Mutational analysis of a minibinder against a bacterial PPC domain

The surface covered by the binder was formed mainly by β-strands of the target, a bacterial PPC domain-containing protein, and carried nonpolar side chains interspersed with polar and charged ones. The binder was a helical protein of 94 residues. All structures were computed, and each effect reported here rests on a model's assessment of the interface, not on measurement.

Target sequence: MRGKMLKQIKVKIGEGEKIMASLERELAAKGIKEAVIVSCVGALRDFELITIHQDSKKIPPEHYKKKFDLKAELMGNGSVAAGSAHLHVVCGLDGGTALAGHLVEGTVTYFAEVTLLAEV

Starting binder sequence: HSSIKNNAYIITELQKAAERSLNRALAKFDGGDEDSQEVLLDAFRHAKEILEKLFKRFGHKDKAAREFFEAKMFTYETAEKFLERVSIEFEDEH

Computed backbone of the complex, before any changes:
Amino acid sequence: MRGKMLKQIKVKIGEGEKIMASLERELAAKGIKEAVIVSCVGALRDFELITIHQDSKKIPPEHYKKKFDLKAELMGNGSVAAGSAHLHVVCGLDGGTALAGHLVEGTVTYFAEVTLLAEV
Amino acid sequence: HSSIKNNAYIITELQKAAERSLNRALAKFDGGDEDSQEVLLDAFRHAKEILEKLFKRFGHKDKAAREFFEAKMFTYETAEKFLERVSIEFEDEH
């Protein structure tokens, strides 16, 4: 029985949209429950990350949740499990500094494009 | 200024370059075509190699870059398992 296929899917999210909410809405509309998020590129503002505690000596490091009232260039990857999207990102700031962490949410600046390898 | 701010950004920009080739393989991927699966598997393996080189050279001392590297490697390994699982399922249909 041929009931499972993998397909490359691109989701483009526009200016001003909430990236995680919009992604999950599109995944639900397409019936996608399981996927790898191979690439996420674009830009964000006013985003919230779960990120590494800078002074942590533990393995794995301690993490904390923080909101950033900043604009950043976005690169990320992750997964979809049971319809829930999980993104790990690098947010590149003006001046060359970067933030990294698990993306909780953010507002798309210009656009964002998410590329998935999905079971359909 | 600390050099740490440049390592994470450099990794991001260089990984974007590596991923353009991977995205091309993804765009041509057809789950019913064994050759396209092999091309895509090879593309993931190549992307892992590039990321590993860049991390060792520029990012290994930066905790943010380390987290991103580990998440990215996990993602690519998961994609390889996805592709291998689908191949097994196609064989079982015969």

Initially, the binder's first and third helices supplied most of the contacts, reaching target residues that included Leu6, Val36, Val38, Met75, Asn77 and Leu117. Each candidate was made from, and compared with, the best design up to that point, termed the parent sequence. Mutations always refer to the binder.

The first candidate combined F68A and F82L, both in the third helix, and was expected to improve binding. Phe68 had rested on the target's Met75, Val89 and Val90, whereas alanine only grazed Val90. Leu82 kept the contact with the target's Leu6, gave up Ala35 and Val36, and reached Glu119. Smaller side chains may have let the helix settle more comfortably, although the two effects could not be separated. Both mutations entered the parent sequence.

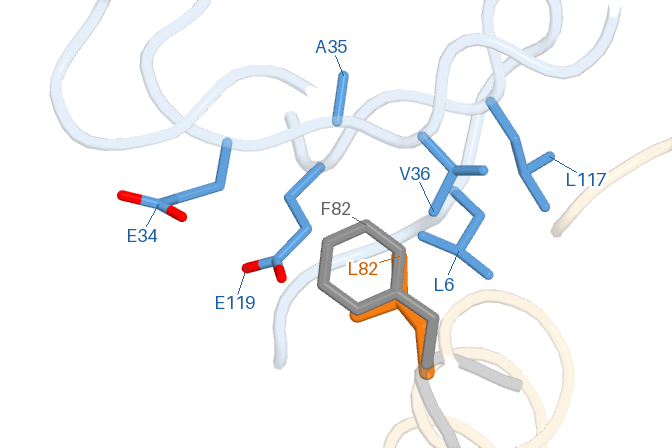
F82L near target Leu6, Val36 and Glu119, with the old side chain gray, the new one orange and target residues blue, as in all close-ups. In every panel, a dashed line is a polar contact in that particular model; only those that persist from model to model count as bonds in the text.

Swapping in E19Y, in the first helix, and G32L, in the following loop, left a far weaker predicted binder. Glu19 had lain at the edge of the target's Val38 and Ser39, and Gly32 had brushed its Met5. The variant could not be placed reliably on the target. Tyrosine may have crowded the interface, or the loop may have needed the backbone freedom of glycine. Neither mutation was kept.

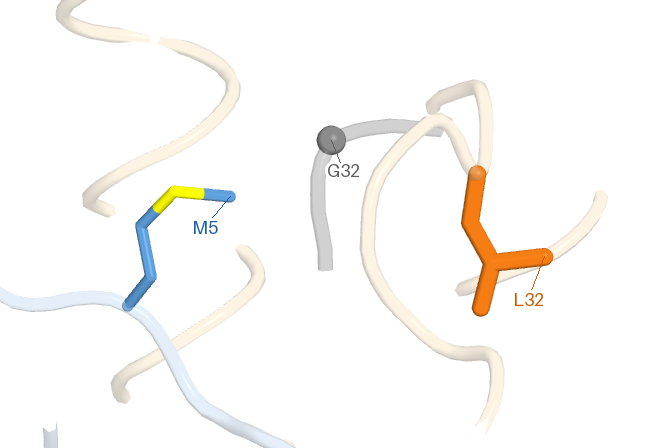
G32L beside target Met5, with the variant laid onto the earlier design's pose.

T75N with L83V, both in the third helix, gave a much worse binder in the prediction. Thr75 had touched and hydrogen-bonded to the target's Asn77, while Leu83 had lain against its Leu6 and Leu117. No dependable arrangement emerged for the variant, so new contacts could not be assigned. Valine is shorter than leucine and less suited to helices, but blame could not be apportioned, and the pair was discarded.

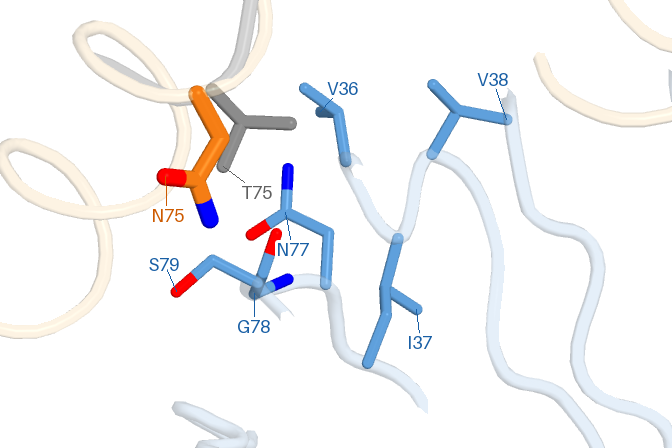
T75N near target Val38, Asn77 and Gly78.

All told, the variant carrying N23K and A64I was computed to bind more strongly. Position 23, in the first helix, made no lasting target contact as either residue. In the third helix, Ala64 had skimmed the target's Ala100, and isoleucine extended this light touch to Ala98. The salt bridge from binder Arg85 to target Glu119 was lost. A little more nonpolar coverage might have helped, but the contacts did not clearly explain the gain. Both mutations were retained.

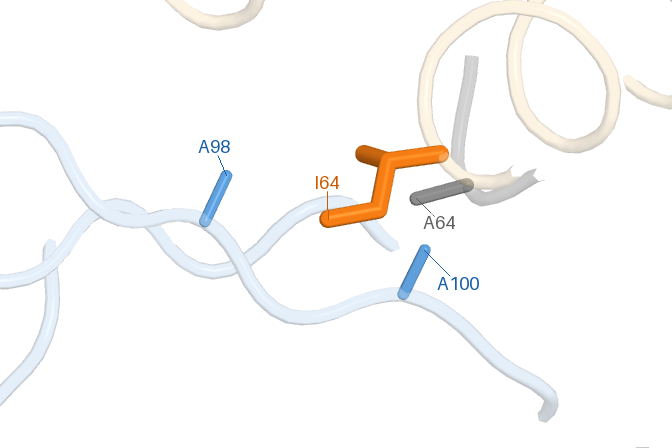
A64I beside target Ala98 and Ala100.

The next candidate, A8L in the first helix with Q37L in the second, was expected to strengthen binding. Ala8 had made no steady contact, whereas leucine reached the target's Ala98; position 37 stayed clear of the target. The binder also shifted, so that its Asp62 hydrogen-bonded to target Gln54, its Lys63 bonded to the backbone of Ser56, and its Ile64 met Ile52. Either the new nonpolar contact or the repositioning could have contributed. Both mutations passed into the parent sequence.

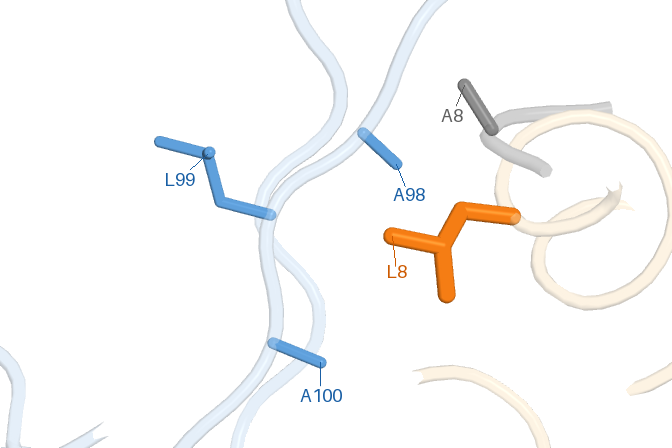
A8L near target Ala98, Leu99 and Ala100, with the old binder laid onto the new pose.

Introducing T12F alone into the first helix produced a stronger predicted binder. Threonine had contacted only the target's Val90, but the phenyl ring spread across Glu73, Met75, Val90 and Gly92, and binder Tyr9 came to rest on target Thr97. Hydrogen bonds from binder Asp62 to target Gln54 and from binder Lys72 to target Asn77 disappeared. Burial of a broad, largely nonpolar patch apparently outweighed them, with the absence of a side chain at Gly92 perhaps leaving room for the ring. The mutation was carried forward.

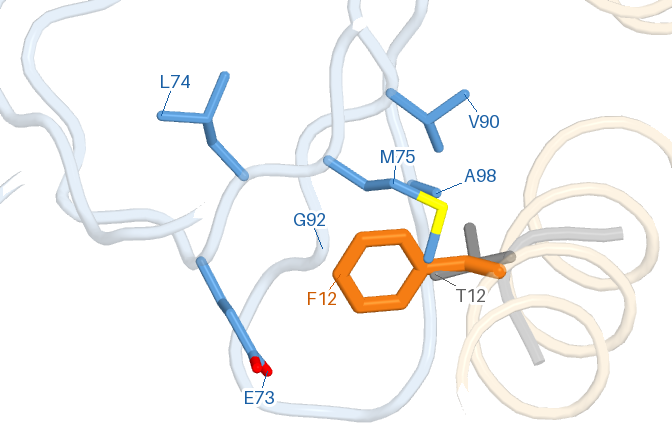
T12F among target Glu73, Met75, Val90 and Gly92.

T75N on its own yielded a worse binder, as modelled. Asparagine still touched the target's Asn77, but exchanged threonine's hydrogen bond to it for bonds to the backbone of Ile37 and Gly78. The binder also lost the bond from its Ala71 backbone to Asn77 and the contact of its Leu83 with Leu6. The longer amide may have found partners at the expense of the surrounding helix's fit. Threonine remained.

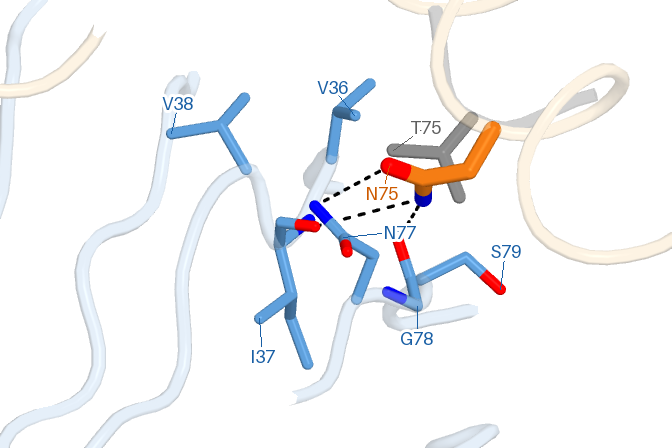
T75N near target Ile37, Asn77 and Gly78.

Overall, the Q15L variant was predicted to bind more weakly. In the first helix, glutamine had only just reached the target's Met75, whereas leucine lay against it, and binder Lys72 regained its hydrogen bond to target Asn77. These added contacts did not account for the decline, and the mutation was dropped.

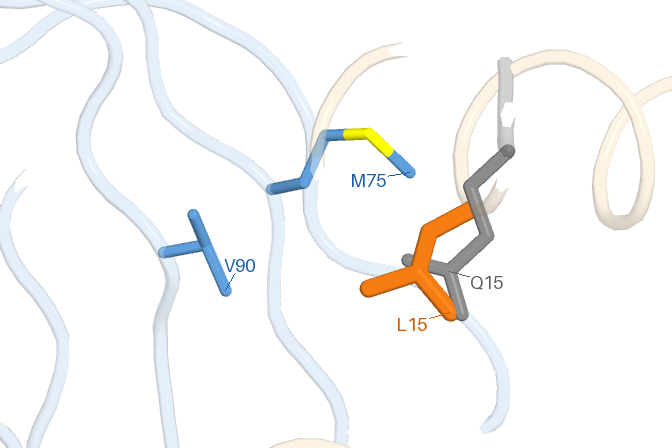
Q15L beside target Met75 and Val90.

F74K, in the third helix, was expected to improve binding. Neither residue made a sustained contact with the target, and the only other change was that binder Leu83 left target Leu6. The contacts therefore offered no explanation, although lysine is generally better suited than phenylalanine to a position facing water. The mutation joined the parent sequence.

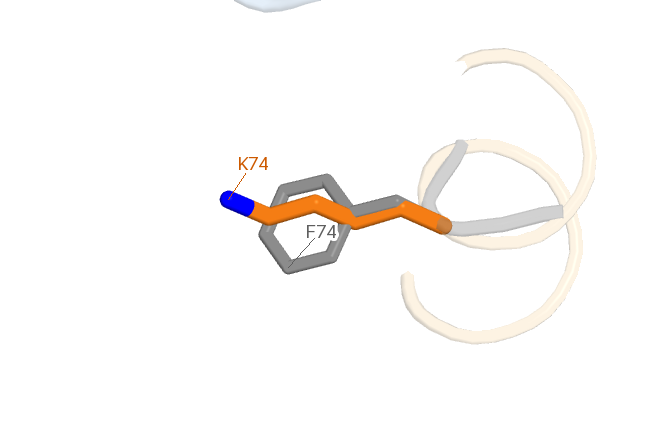
F74K, with no target residue close enough to be drawn.

Substituting K72N and T75N together in the third helix left a weaker predicted binder. Lys72 had simply lain against the target's Asn77; Asn72 hydrogen-bonded to it, while position 75 lost its own bond to that residue. Binder Leu8 moved from target Val90 to Ala100, binder Phe44 left target Leu117, and binder Glu13 drew away from the similarly charged target Glu73. Moving the hydrogen bond along the helix did not appear to compensate for losing threonine, and the pair was set aside.

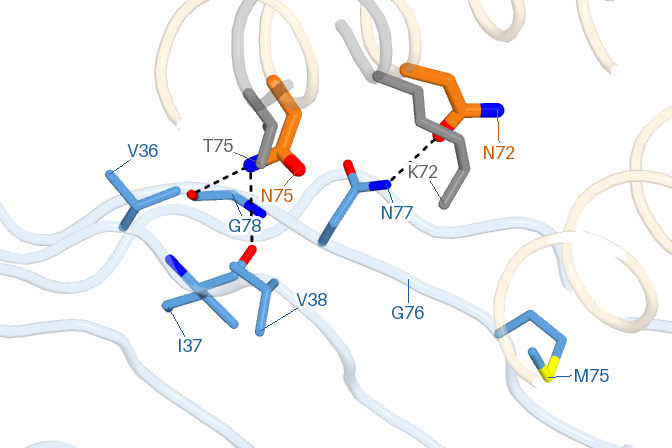
K72N and T75N around target Val38, Gly76 and Asn77.

T75N alone, now in the parent sequence containing Lys74, again gave a worse binder by prediction. This time asparagine preserved the hydrogen bond to the target's Asn77 and added bonds to the backbone of Ile37 and Gly78. However, the binder's Ala71 again lost its backbone bond to Asn77, and its Thr78 left target Val36. This suggested that threonine's compact shape mattered more than extra hydrogen bonds, and the mutation was not adopted.

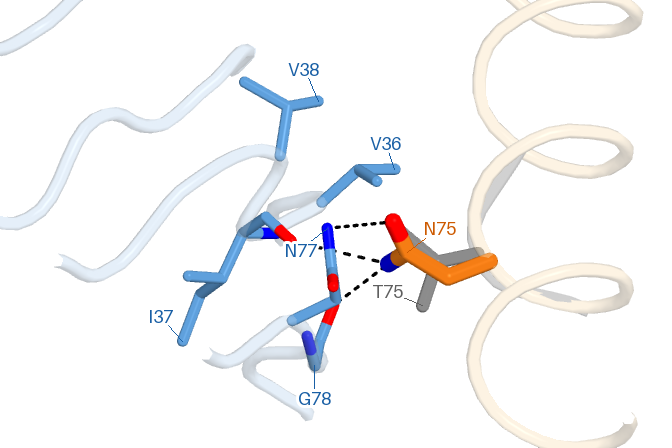
T75N beside target Val36, Ile37, Asn77 and Gly78.

Taken together, F29L and K72N were computed to make binding far weaker. Phe29, in the loop after the first helix, had covered the target's Leu6, Lys7 and Leu117, and Lys72 had adjoined its Asn77. The model found no convincing placement for the variant. Since Asn72 had been compatible with a defined complex before, loss of the aromatic ring was the likelier cause, though it was not tested alone. The parent sequence stood.

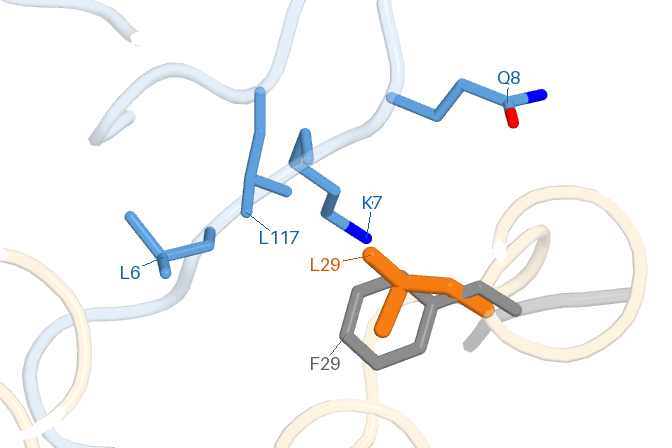
F29L near target Leu6, Lys7 and Leu117.

K72N with T78Q, both in the third helix, was expected to weaken binding. Asn72 again formed a hydrogen bond to the target's Asn77, and Gln78 touched its Val36 as threonine had. Binder Glu19 gained contacts with target Ser39 and Val41, the backbone of binder Ile64 bonded to target Gln54, and binder Glu13 moved away from target Glu73. Against these changes, binder Ala71 lost its backbone bond to Asn77, possibly a sign of a less well seated helix. Neither mutation was retained.

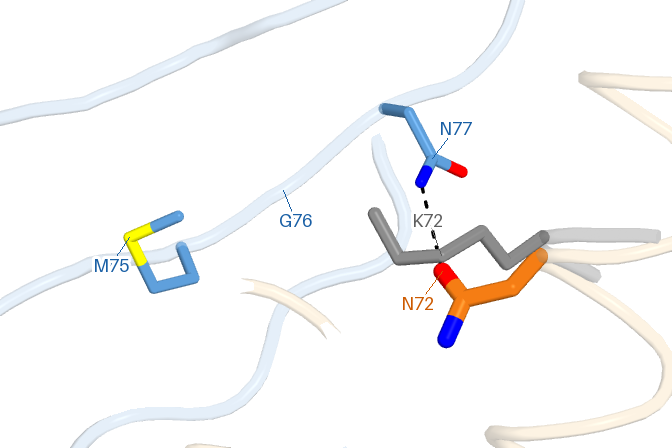
K72N beside target Met75, Gly76 and Asn77.

Swapping in F44Y, in the second helix, and A68F, in the third, left a much weaker predicted binder. Phe44 had bridged the target's Val38 and Leu117, but tyrosine kept only Val38. The restored Phe68 pressed on target Val90, where alanine had lightly touched His88, Val90 and Ala100. A hydroxyl may have been poorly accommodated among nonpolar residues, or the ring at 68 may have crowded the interface. The pair was rejected without distinguishing these possibilities.

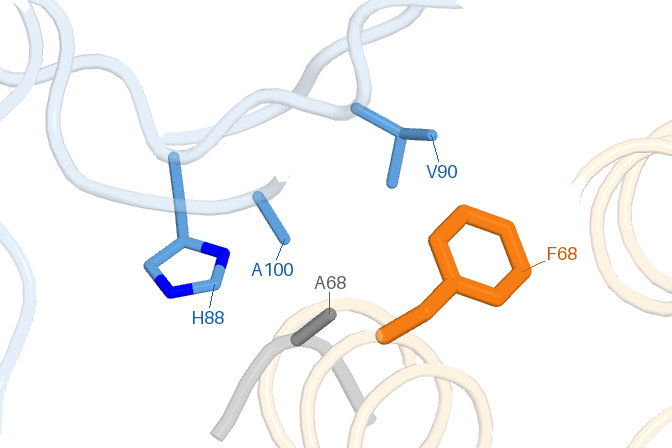
A68F near target His88, Val90 and Ala100.

I4V, in the N-terminal loop, with L8I, in the first helix, brought essentially no change in predicted binding. Position 4 traded a marginal contact with the target's Thr97 for one with Gln54. Ile8 held target Ala98 but lost leucine's contacts with Val90 and Leu99, while binder Glu19 gained a hydrogen bond to target Ser39. These conservative replacements seemed tolerated as a pair, but the parent sequence was kept.

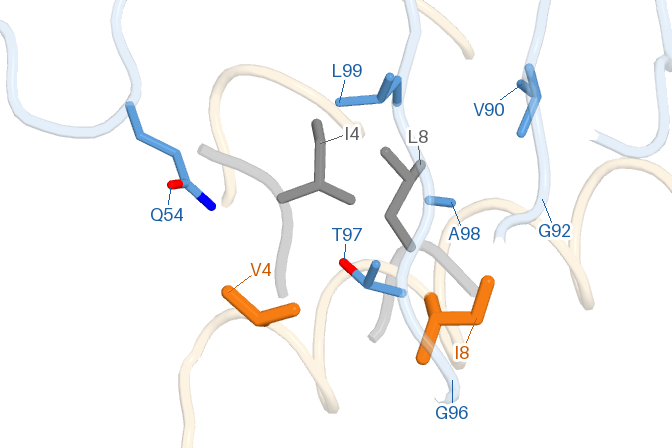
I4V and L8I near target Gln54, Val90, Thr97, Ala98 and Leu99.

All told, the variant with I4V and F12G was modelled as binding more weakly. Val4 made no steady contact. Phe12 had covered the target's Glu73, Leu74, Met75, Val90 and Gly92, whereas glycine scarcely reached Met75; binder Leu8 and Gln15 also lost their respective contacts with target Leu99 and Met75. Removing the ring, and putting a flexible residue in a helix, probably dominated, in keeping with the earlier result for T12F. Both mutations were discarded.

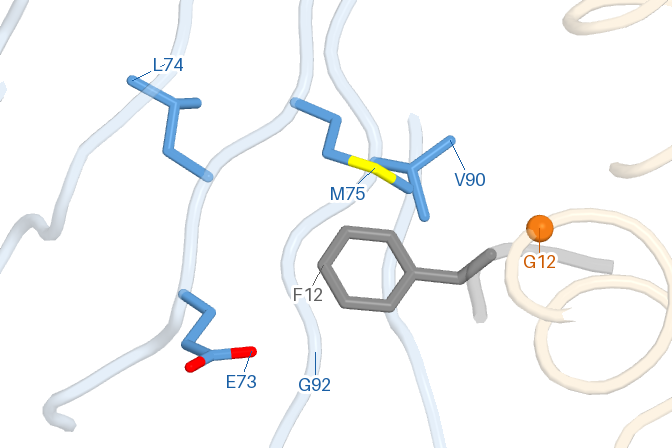
F12G near target Glu73, Met75, Val90 and Gly92.

Q15M with L26R, both in the first helix, was expected to weaken binding severely. Gln15 had by then settled against the target's Met75. Leu26 had nestled among its Gln8, Val38, Thr115 and Leu117, with a backbone hydrogen bond to Gln8. The variant had no trustworthy bound arrangement. Placing a long, charged arginine in this largely nonpolar site was a plausible cause, although methionine might have contributed. Neither mutation was kept.

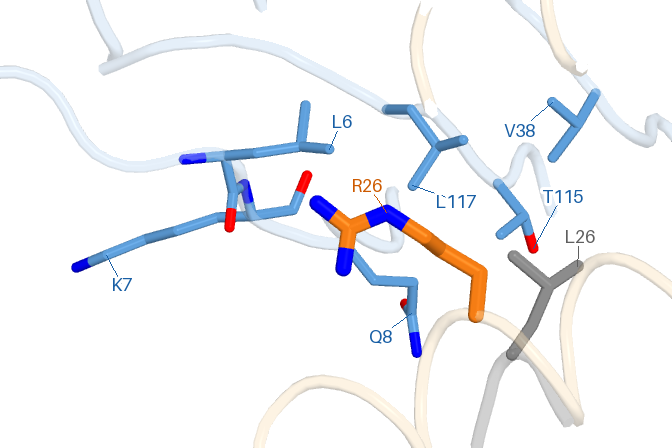
L26R near target Gln8, Val38, Thr115 and Leu117, with the variant laid onto the earlier design's pose.

The best design was thus the parent sequence established by F74K, carrying A8L, T12F, N23K, Q37L, A64I, F68A, F74K and F82L. It was predicted to bind far better than the starting design, with a confidently modelled interface.

Final binder sequence: HSSIKNNLYIIFELQKAAERSLKRALAKFDGGDEDSLEVLLDAFRHAKEILEKLFKRFGHKDKIAREAFEAKMKTYETAEKLLERVSIEFEDEH

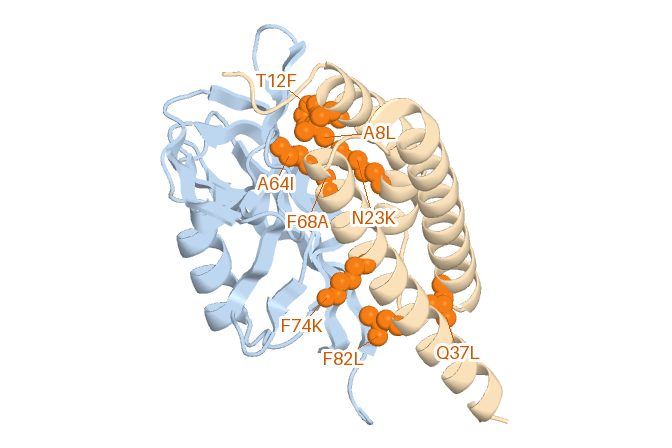
The final complex, with the target pale blue, the binder pale orange and side chains that differ from the start as orange spheres.

The predictions favored nonpolar coverage of two regions of the target. Around its Met75, Val90 and Ala98, they favored a large aromatic residue at binder position 12, supported by an aliphatic one at 8. Around its Leu6, Val38 and Leu117, they favored keeping binder Leu26, Phe29 and Phe44 and accepted Leu82, although these were changed only in pairs. Between the regions, target Asn77 was best served by a compact threonine at binder position 75 and a hydrogen bond from the backbone of Ala71. The best design also held isoleucine at 64, a small residue at 68 and, away from the interface, lysine at 74, and formed salt bridges from its Lys16 and Arg85 to target Glu73 and Glu119. The predictions argued most directly against asparagine at 75 and leucine at 15, and, on the evidence of paired mutations, against glycine at 12, asparagine at 72, a charge at 26, a smaller residue at 29, a hydroxyl at 44 and bulk at 68.